# A minibinder for a Corynebacterium MBL fold metallo-hydrolase

The target was an MBL fold metallo-hydrolase from Corynebacterium, or possibly one domain of it.

Target sequence: MHNRRFNPVLVTSPVRTRSDLFGALANVLYPAERRAPTNLDGLADLLRETRVRRVIVSHWELNDDDSRQLSRVFKDVGVELVR

Starting binder: MELKGLSDEEIKEMAKEAIEEVKERKKNGSEEDIKSKAINELLQELAEIDDSYDDTDLLKFAYEIVVEVFEAMQ

Predicted complex (target, then binder):
Amino acid sequence: MHNRRFNPVLVTSPVRTRSDLFGALANVLYPAERRAPTNLDGLADLLRETRVRRVIVSHWELNDDDSRQLSRVFKDVGVELVR
Amino acid sequence: MELKGLSDEEIKEMAKEAIEEVKERKKNGSEEDIKSKAINELLQELAEIDDSYDDTDLLKFAYEIVVEVFEAMQ
Repeated sequence: MHNRRFNPVLVTSPVRTRSDLFGALANVLYPAERRAPTNLDGLADLLRETRVRRVIVSHWELNDDDSRQLSRVFKDVGVELVR
Repeated sequence: MELKGLSDEEIKEMAKEAIEEVKERKKNGSEEDIKSKAINELLQELAEIDDSYDDTDLLKFAYEIVVEVFEAMQ
């Protein structure tokens, strides 16, 4: 039985569009044949299903509107976003 | 980084096994995709073995090991 399970995901590729983030997360967290989400609801489902606790993005290059929308999804699901 | 009695060579072998498994499952995946997945797999294994480290520190360690081993396998 694990006591302190930590499973952050590190995204090292530049995130310039929402699809960049969705693709990077699906690559790490989904099985090889499962498609990445294409919208914010799909991102929320990914975060809930995979139970990831923290996502760290090395190069966050999204505009302000996308940044706010994505941050809100992470907050609503209860997943820490470090950018 | 010292992980509960694992040698550097044992950790590198774990990384190699993760890379090989990911390559098999992602036959058409880019090198970046393969490395990213392998980093997460190694992180999960290390965290299960030794849960005393900060997860960011352990992730950086897993990253460094996978990149080193992946390049050596080329």

All structures and outcomes described here were computed predictions rather than measurements.

1. The first mutant made the edit K26R in the starting binder, which served as the template until bettered. The loop lysine had hydrogen-bonded to target N27. Predicted affinity was about the same, and the edit was dropped. Arginine bonded to the backbone of target N27 and Y30 and lay against target E33, apparently an even exchange.

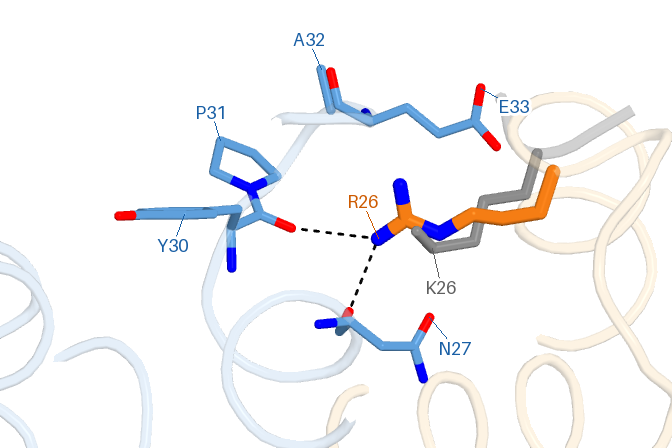
K26R near target N27, Y30 and E33, with the old side chain gray, the new one orange and target residues blue. In every panel, a dashed line is a polar contact in that particular model; the text follows the consensus of the predictions, so the two can differ.

2. Q44R replaced a helix 2 glutamine that grazed target F6 and N7. The mutant was expected to bind about as tightly as the template, which stayed in place. Arginine only brushed target F6, so its charge seemed to find no partner.

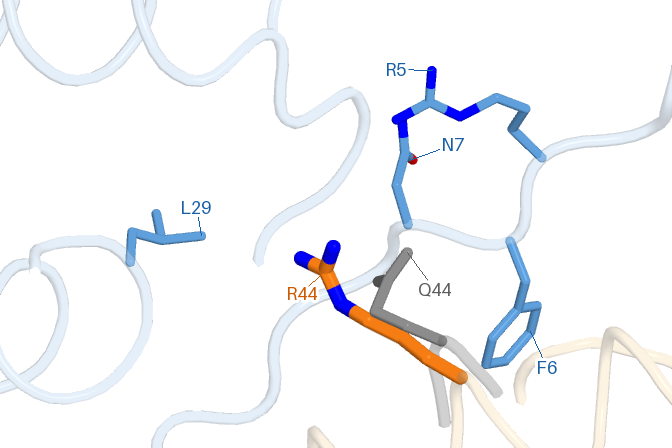
Q44R beside target R5, F6 and N7.

3. S36G and K37R altered helix 2, where serine had skimmed target T12, N27 and V28, and lysine had rested on V28 and bonded to its backbone. Predicted recognition deteriorated, and both edits were discarded. No reliable bound structure emerged. Glycine may have loosened the helix, but neither edit was tested alone.

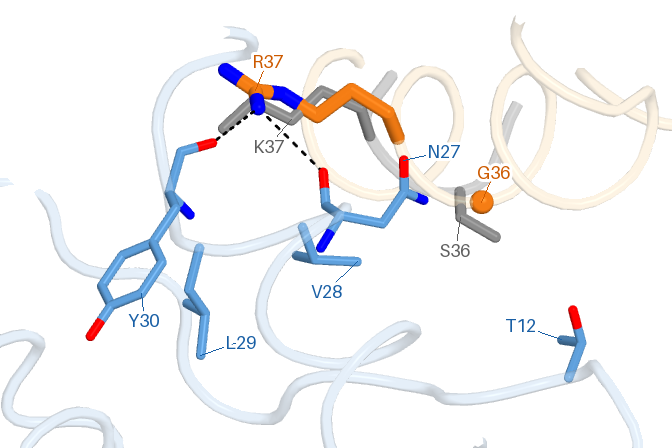
S36G and K37R with target T12, N27 and V28.

4. E48K reversed the charge of a helix 2 residue that had no lasting contact with the target. Modelled binding was essentially unchanged, and the template stood. Lysine also went unpartnered, suggesting a peripheral position.

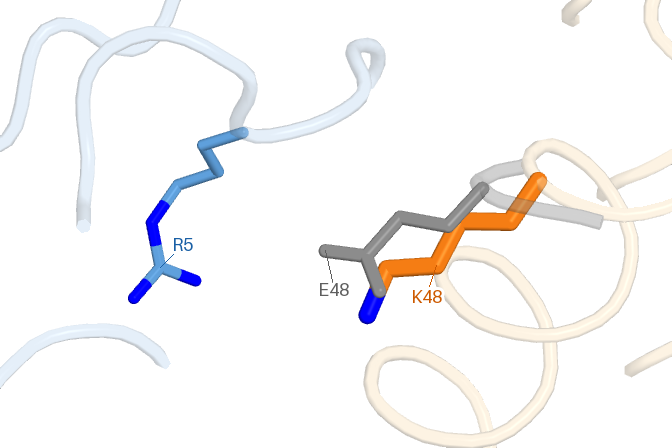
E48K near target R5.

5. E48D shortened the same unengaged glutamate. Computed affinity remained level with the template, so the edit was set aside. Aspartate formed a salt bridge with target R5, but exposed ion pairs often barely repay the cost of shedding water, which may have applied here.

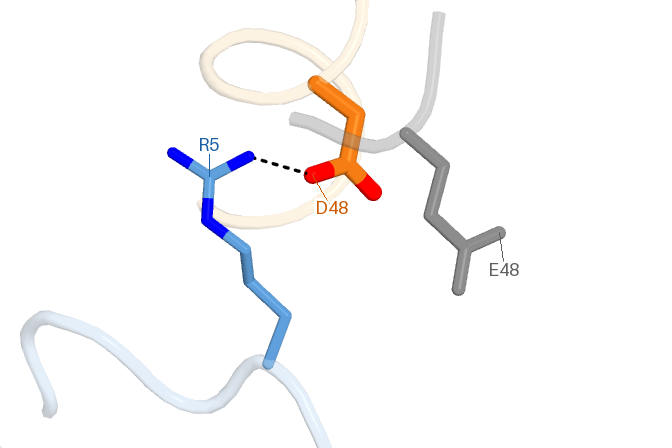
E48D near target R5.

6. K26Q and Y63H replaced the lysine bonded to target N27 and a helix 3 tyrosine lying on target L10 and T12. The mutant was expected to bind less tightly and was dropped. It could not be placed reliably on the target. A lost positive charge or a more polar neighbor for target L10 could have been responsible.

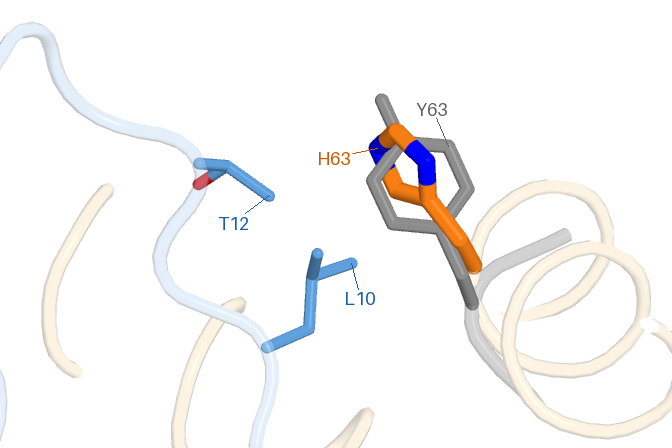
Y63H beside target L10 and T12.

7. K26R and Y63M revisited those partners of target N27, L10 and T12. Predicted recognition continued much as before, and the template was kept. Arginine held no stable contact this time, and methionine only grazed target L10. The aromatic ring therefore appeared dispensable.

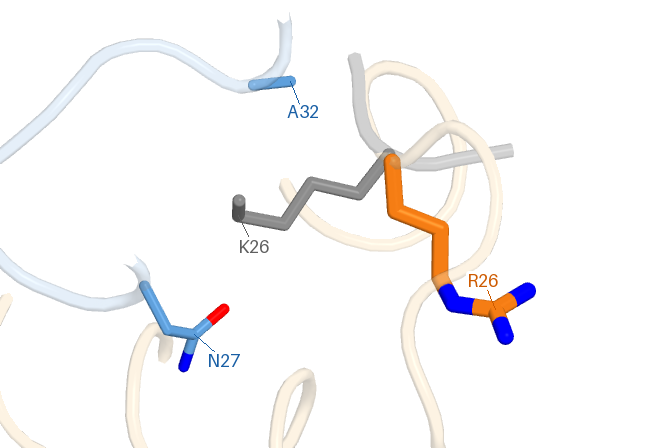
K26R with target N27 and A32.

8. K37E, Y53Q and L59N changed the lysine on target V28, a loop tyrosine without regular target contact, and a helix 3 leucine on target P8 and L10. Modelled binding weakened sharply, and the edits were rejected. No dependable complex was obtained. An acid near backbone carbonyls and an amide on a nonpolar patch were both plausible liabilities.

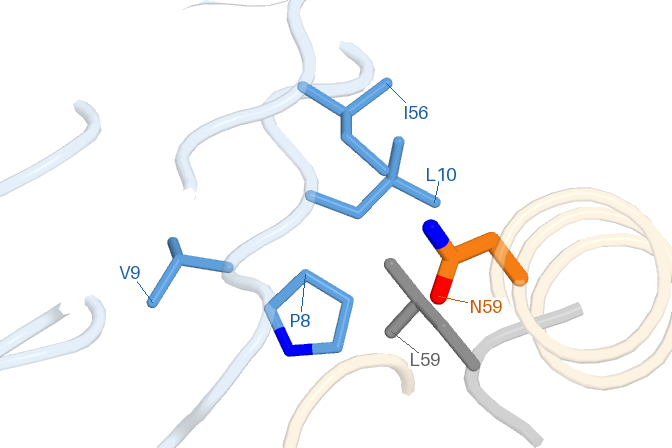
L59N with target P8, L10 and I56.

9. K26R was combined with D33N and K35R in helix 2. Binder K26 and D33 had both hydrogen-bonded to target N27, while K35 had no consistent partner. Predicted affinity improved, and this mutant became the template. Binder R26 bonded to target N27 and the backbone of N27 and Y30, and leaned on target A32. Binder N33 kept the aspartate's contacts, and R35 stayed unengaged. Since K26R alone had been neutral, at least one companion edit seemed necessary. Removing the nearby negative charge perhaps freed arginine to engage the target loop.

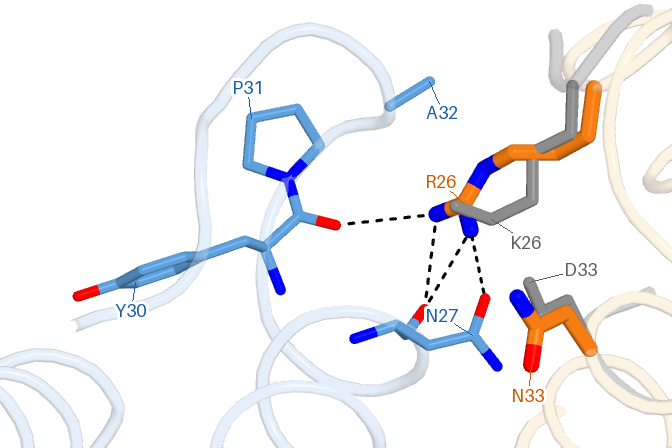
K26R and D33N with target N27, Y30 and A32.

10. S36N, Y53W and L59F enlarged a serine that skimmed target L10, T12, N27 and V28, the unengaged loop tyrosine, and the leucine on target L10. The mutant was expected to bind less tightly and was not kept. Asparagine bonded to target T12 and phenylalanine still met L10, but binder R26 shifted from target A32 to E33. The added bulk may have disturbed the fit.

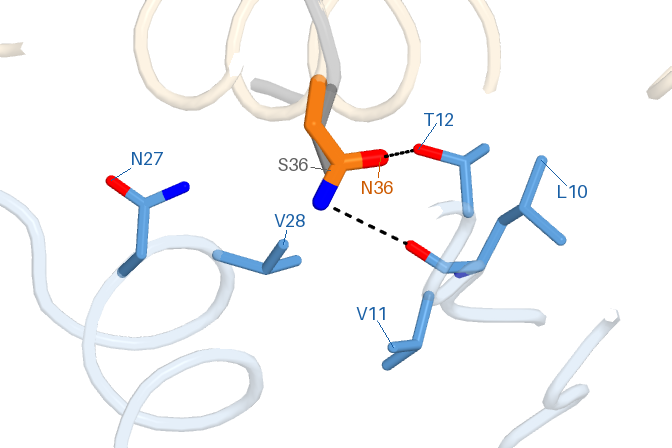
S36N among target L10, T12, N27 and V28.

11. A47D replaced a helix 2 alanine with no persistent target contact. Predicted recognition deteriorated greatly, and alanine was retained. With no trustworthy bound structure, the cause was uncertain. Aspartate is a poor helix former and might also have brought charge too close to target P8.

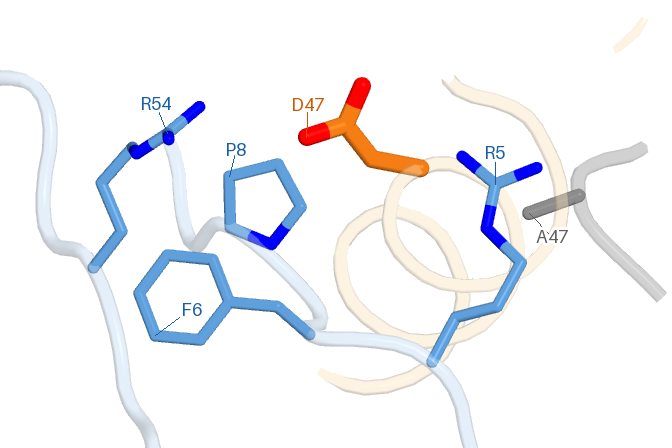
A47D, overlaid on the template's pose, near target R5, F6, P8 and R54.

12. A47F put an aromatic ring in place of that same unengaged alanine. Modelled binding hardly changed, and the template stood. Phenylalanine settled against target N7 and P8, and binder L59 also met target P8. The site seemed to tolerate nonpolar bulk without rewarding it.

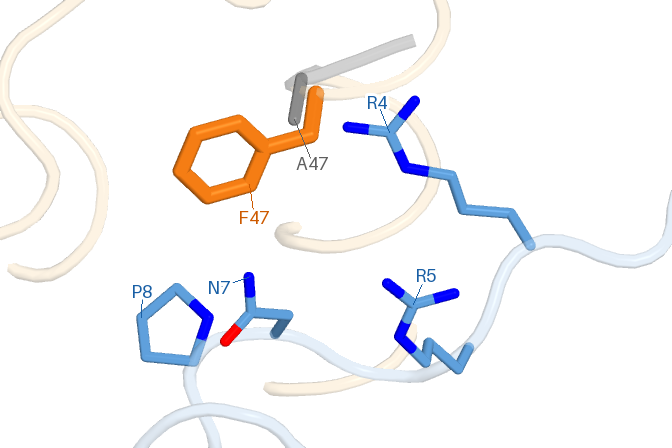
A47F beside target N7 and P8.

13. K37V, N40L and L43K altered one face of helix 2. Lysine had held target V28, asparagine had touched V9 and V28 and bonded to the backbone of L10, and leucine had covered P8. Computed affinity fell far below the template's, and the edits were discarded. No convincing complex formed. Losing the asparagine's hydrogen bond or placing charge against target P8 were likely causes, though neither was isolated.

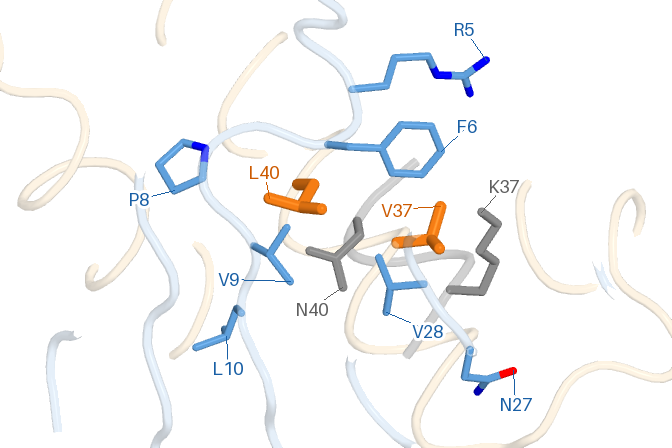
N40L and K37V with target V9, L10 and V28.

14. R26M removed the arginine that engaged target N27, Y30 and A32. The mutant was expected to bind less tightly, so arginine stayed. Methionine merely brushed target N27 and A32. Binder K37 picked up bonds to the target loop's backbone but lost its packing against V28, and binder Y63 left target T12. This loop appeared to prefer a hydrogen-bond donor at binder position 26.

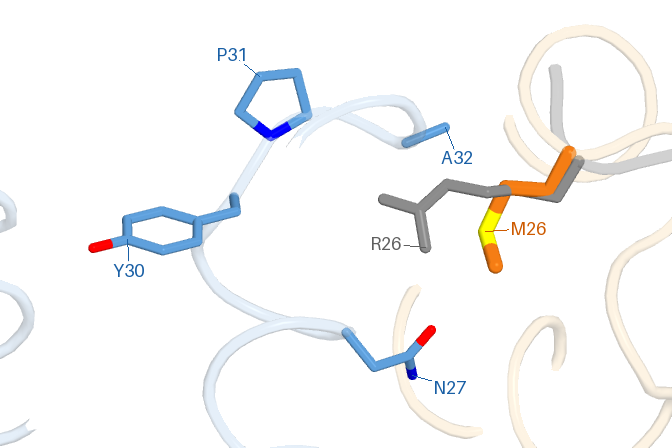
R26M with target N27, Y30 and A32.

15. K37L, A47V and D55K replaced the lysine on target V28, the unengaged alanine, and a helix 3 aspartate that touched target P8 and formed a salt bridge with R54. Predicted recognition was about equal, and the template remained. Leucine met target F6 and V28, valine found no partner, and the new lysine still touched P8. Binder E41 and Q44 engaged target R4. These gains may have offset the lost salt bridge and the lost hydrogen bonds to target V28 and N27.

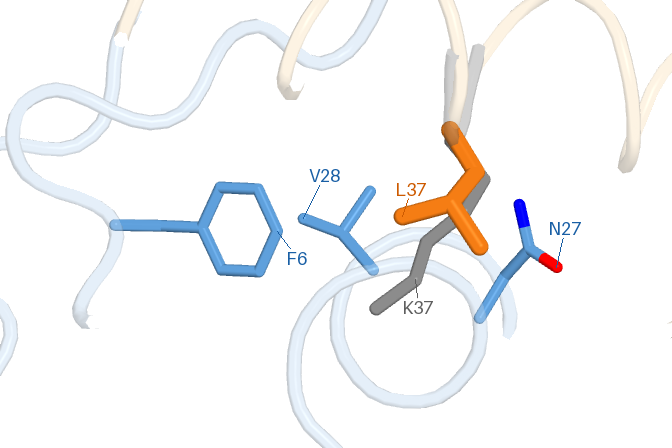
K37L beside target F6, N27 and V28.

16. E41I replaced a helix 2 glutamate that had no steady partner on the target. Modelled binding strengthened greatly, and the mutant became the template. Isoleucine packed against target F6. Covering that aromatic ring with a hydrocarbon side chain, where a charge had been, probably explained the gain.

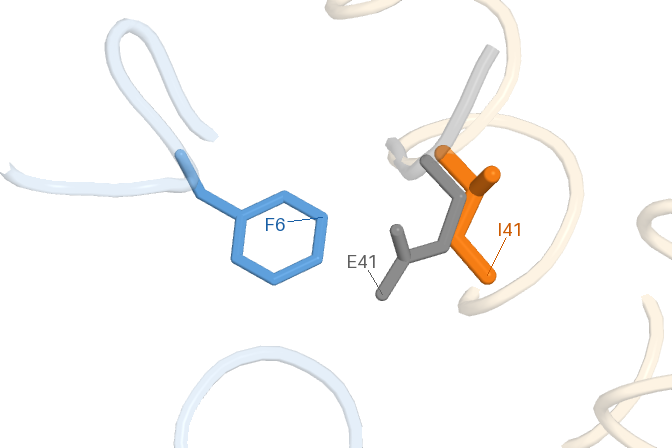
E41I beside target F6.

17. N40R, Q44F and L59A came next. Asparagine had touched target F6, L10 and V28 and bonded to the L10 backbone. Glutamine had lain on target R5 and F6 and bonded to the N7 backbone, while leucine had met L10 and I56. Predicted affinity diminished steeply, and the template was kept. The mutant had no credible placement, possibly because bulkier residues could not reproduce the two amides' bonds.

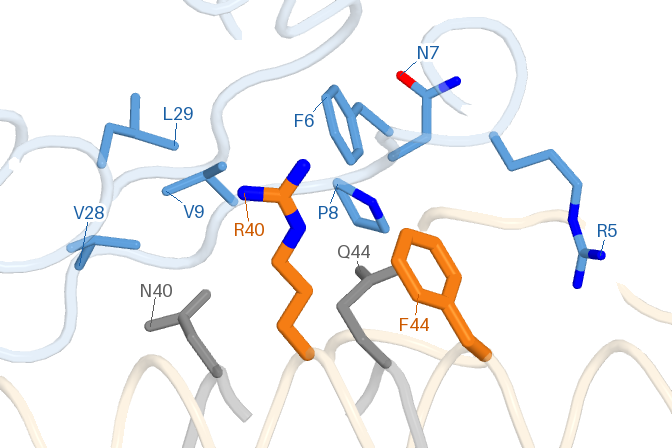
N40R and Q44F with target F6, N7, V9 and V28.

18. R26L, I39Q and N40L replaced the arginine on target N27, Y30 and A32, a helix 2 isoleucine grazing target L10 and T12, and the asparagine bonded to the L10 backbone. The mutant was expected to bind far less tightly and was rejected. Its position on the target was unresolved. Both leucines removed hydrogen-bond donors, a plausible cause, although I39Q may have contributed.

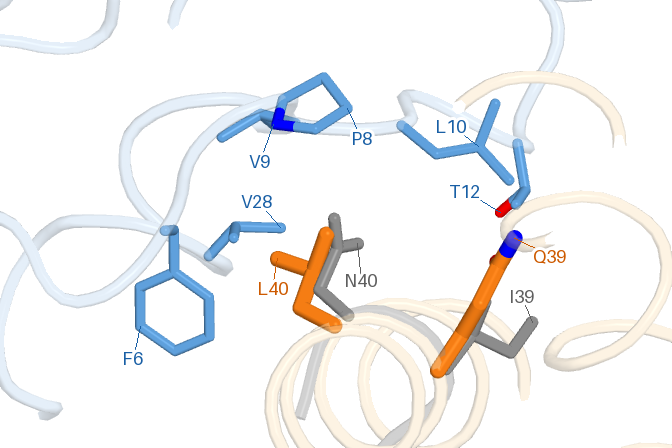
N40L and I39Q, overlaid on the template's pose, near target F6, L10, T12 and V28.

19. Q44N and L59A shortened the glutamine on target R5, F6 and N7 and the leucine on target L10 and I56. Predicted recognition improved, and both edits entered the template. Asparagine stayed against target F6 and bonded to the backbone of both N7 and P8, while alanine still touched L10. Binder K37 and N40 gained packing on target F6 and V9, respectively. The shorter side chains may have allowed a closer fit, though their contributions were not separated. The result also suggested that L59A alone had not caused the loss in mutant 17.

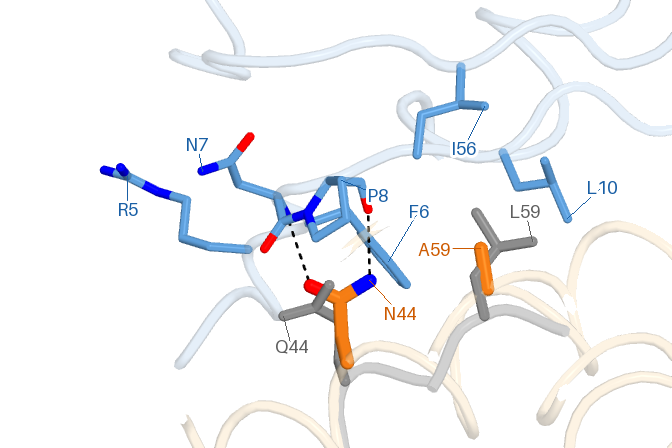
Q44N and L59A with target F6, N7, P8, L10 and I56.

The best design was mutant 19, which carried K26R, D33N, K35R, E41I, Q44N and L59A. Its interface was modelled with confidence, and its predicted binding was far better than that of the starting binder.

Final binder: MELKGLSDEEIKEMAKEAIEEVKERRKNGSEENIRSKAINILLNELAEIDDSYDDTDLAKFAYEIVVEVFEAMQ

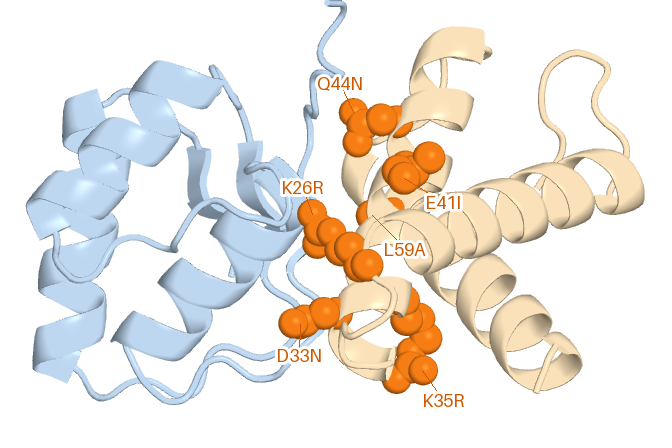
The final complex, with the target pale blue, the binder pale orange and side chains that differ from the start as orange spheres.

The predictions favored a binder whose second helix covered the target's nonpolar side chains while hydrogen-bonding to its backbone. The clearest preference was for a hydrophobic residue, isoleucine, at binder position 41 against target F6. Small amides suited positions 40 and 44, where they reached the backbone of target L10, N7 and P8. Arginine at 26, accompanied by binder N33 and R35, supplied donors to the target loop around N27 and Y30. Binder I39, L43, A59 and Y63 added packing on target P8, L10 and T12, and position 37 accepted lysine or, alongside other edits, leucine against target F6 and V28.

The predictions disfavored aspartate at binder position 47 and methionine at 26. On the weaker evidence of combined edits, they also argued against replacing N40 and against glycine at 36, charge at 43, an acid at 37 or a polar residue at 59. Salt bridges to target R5 and R54 appeared to count for little.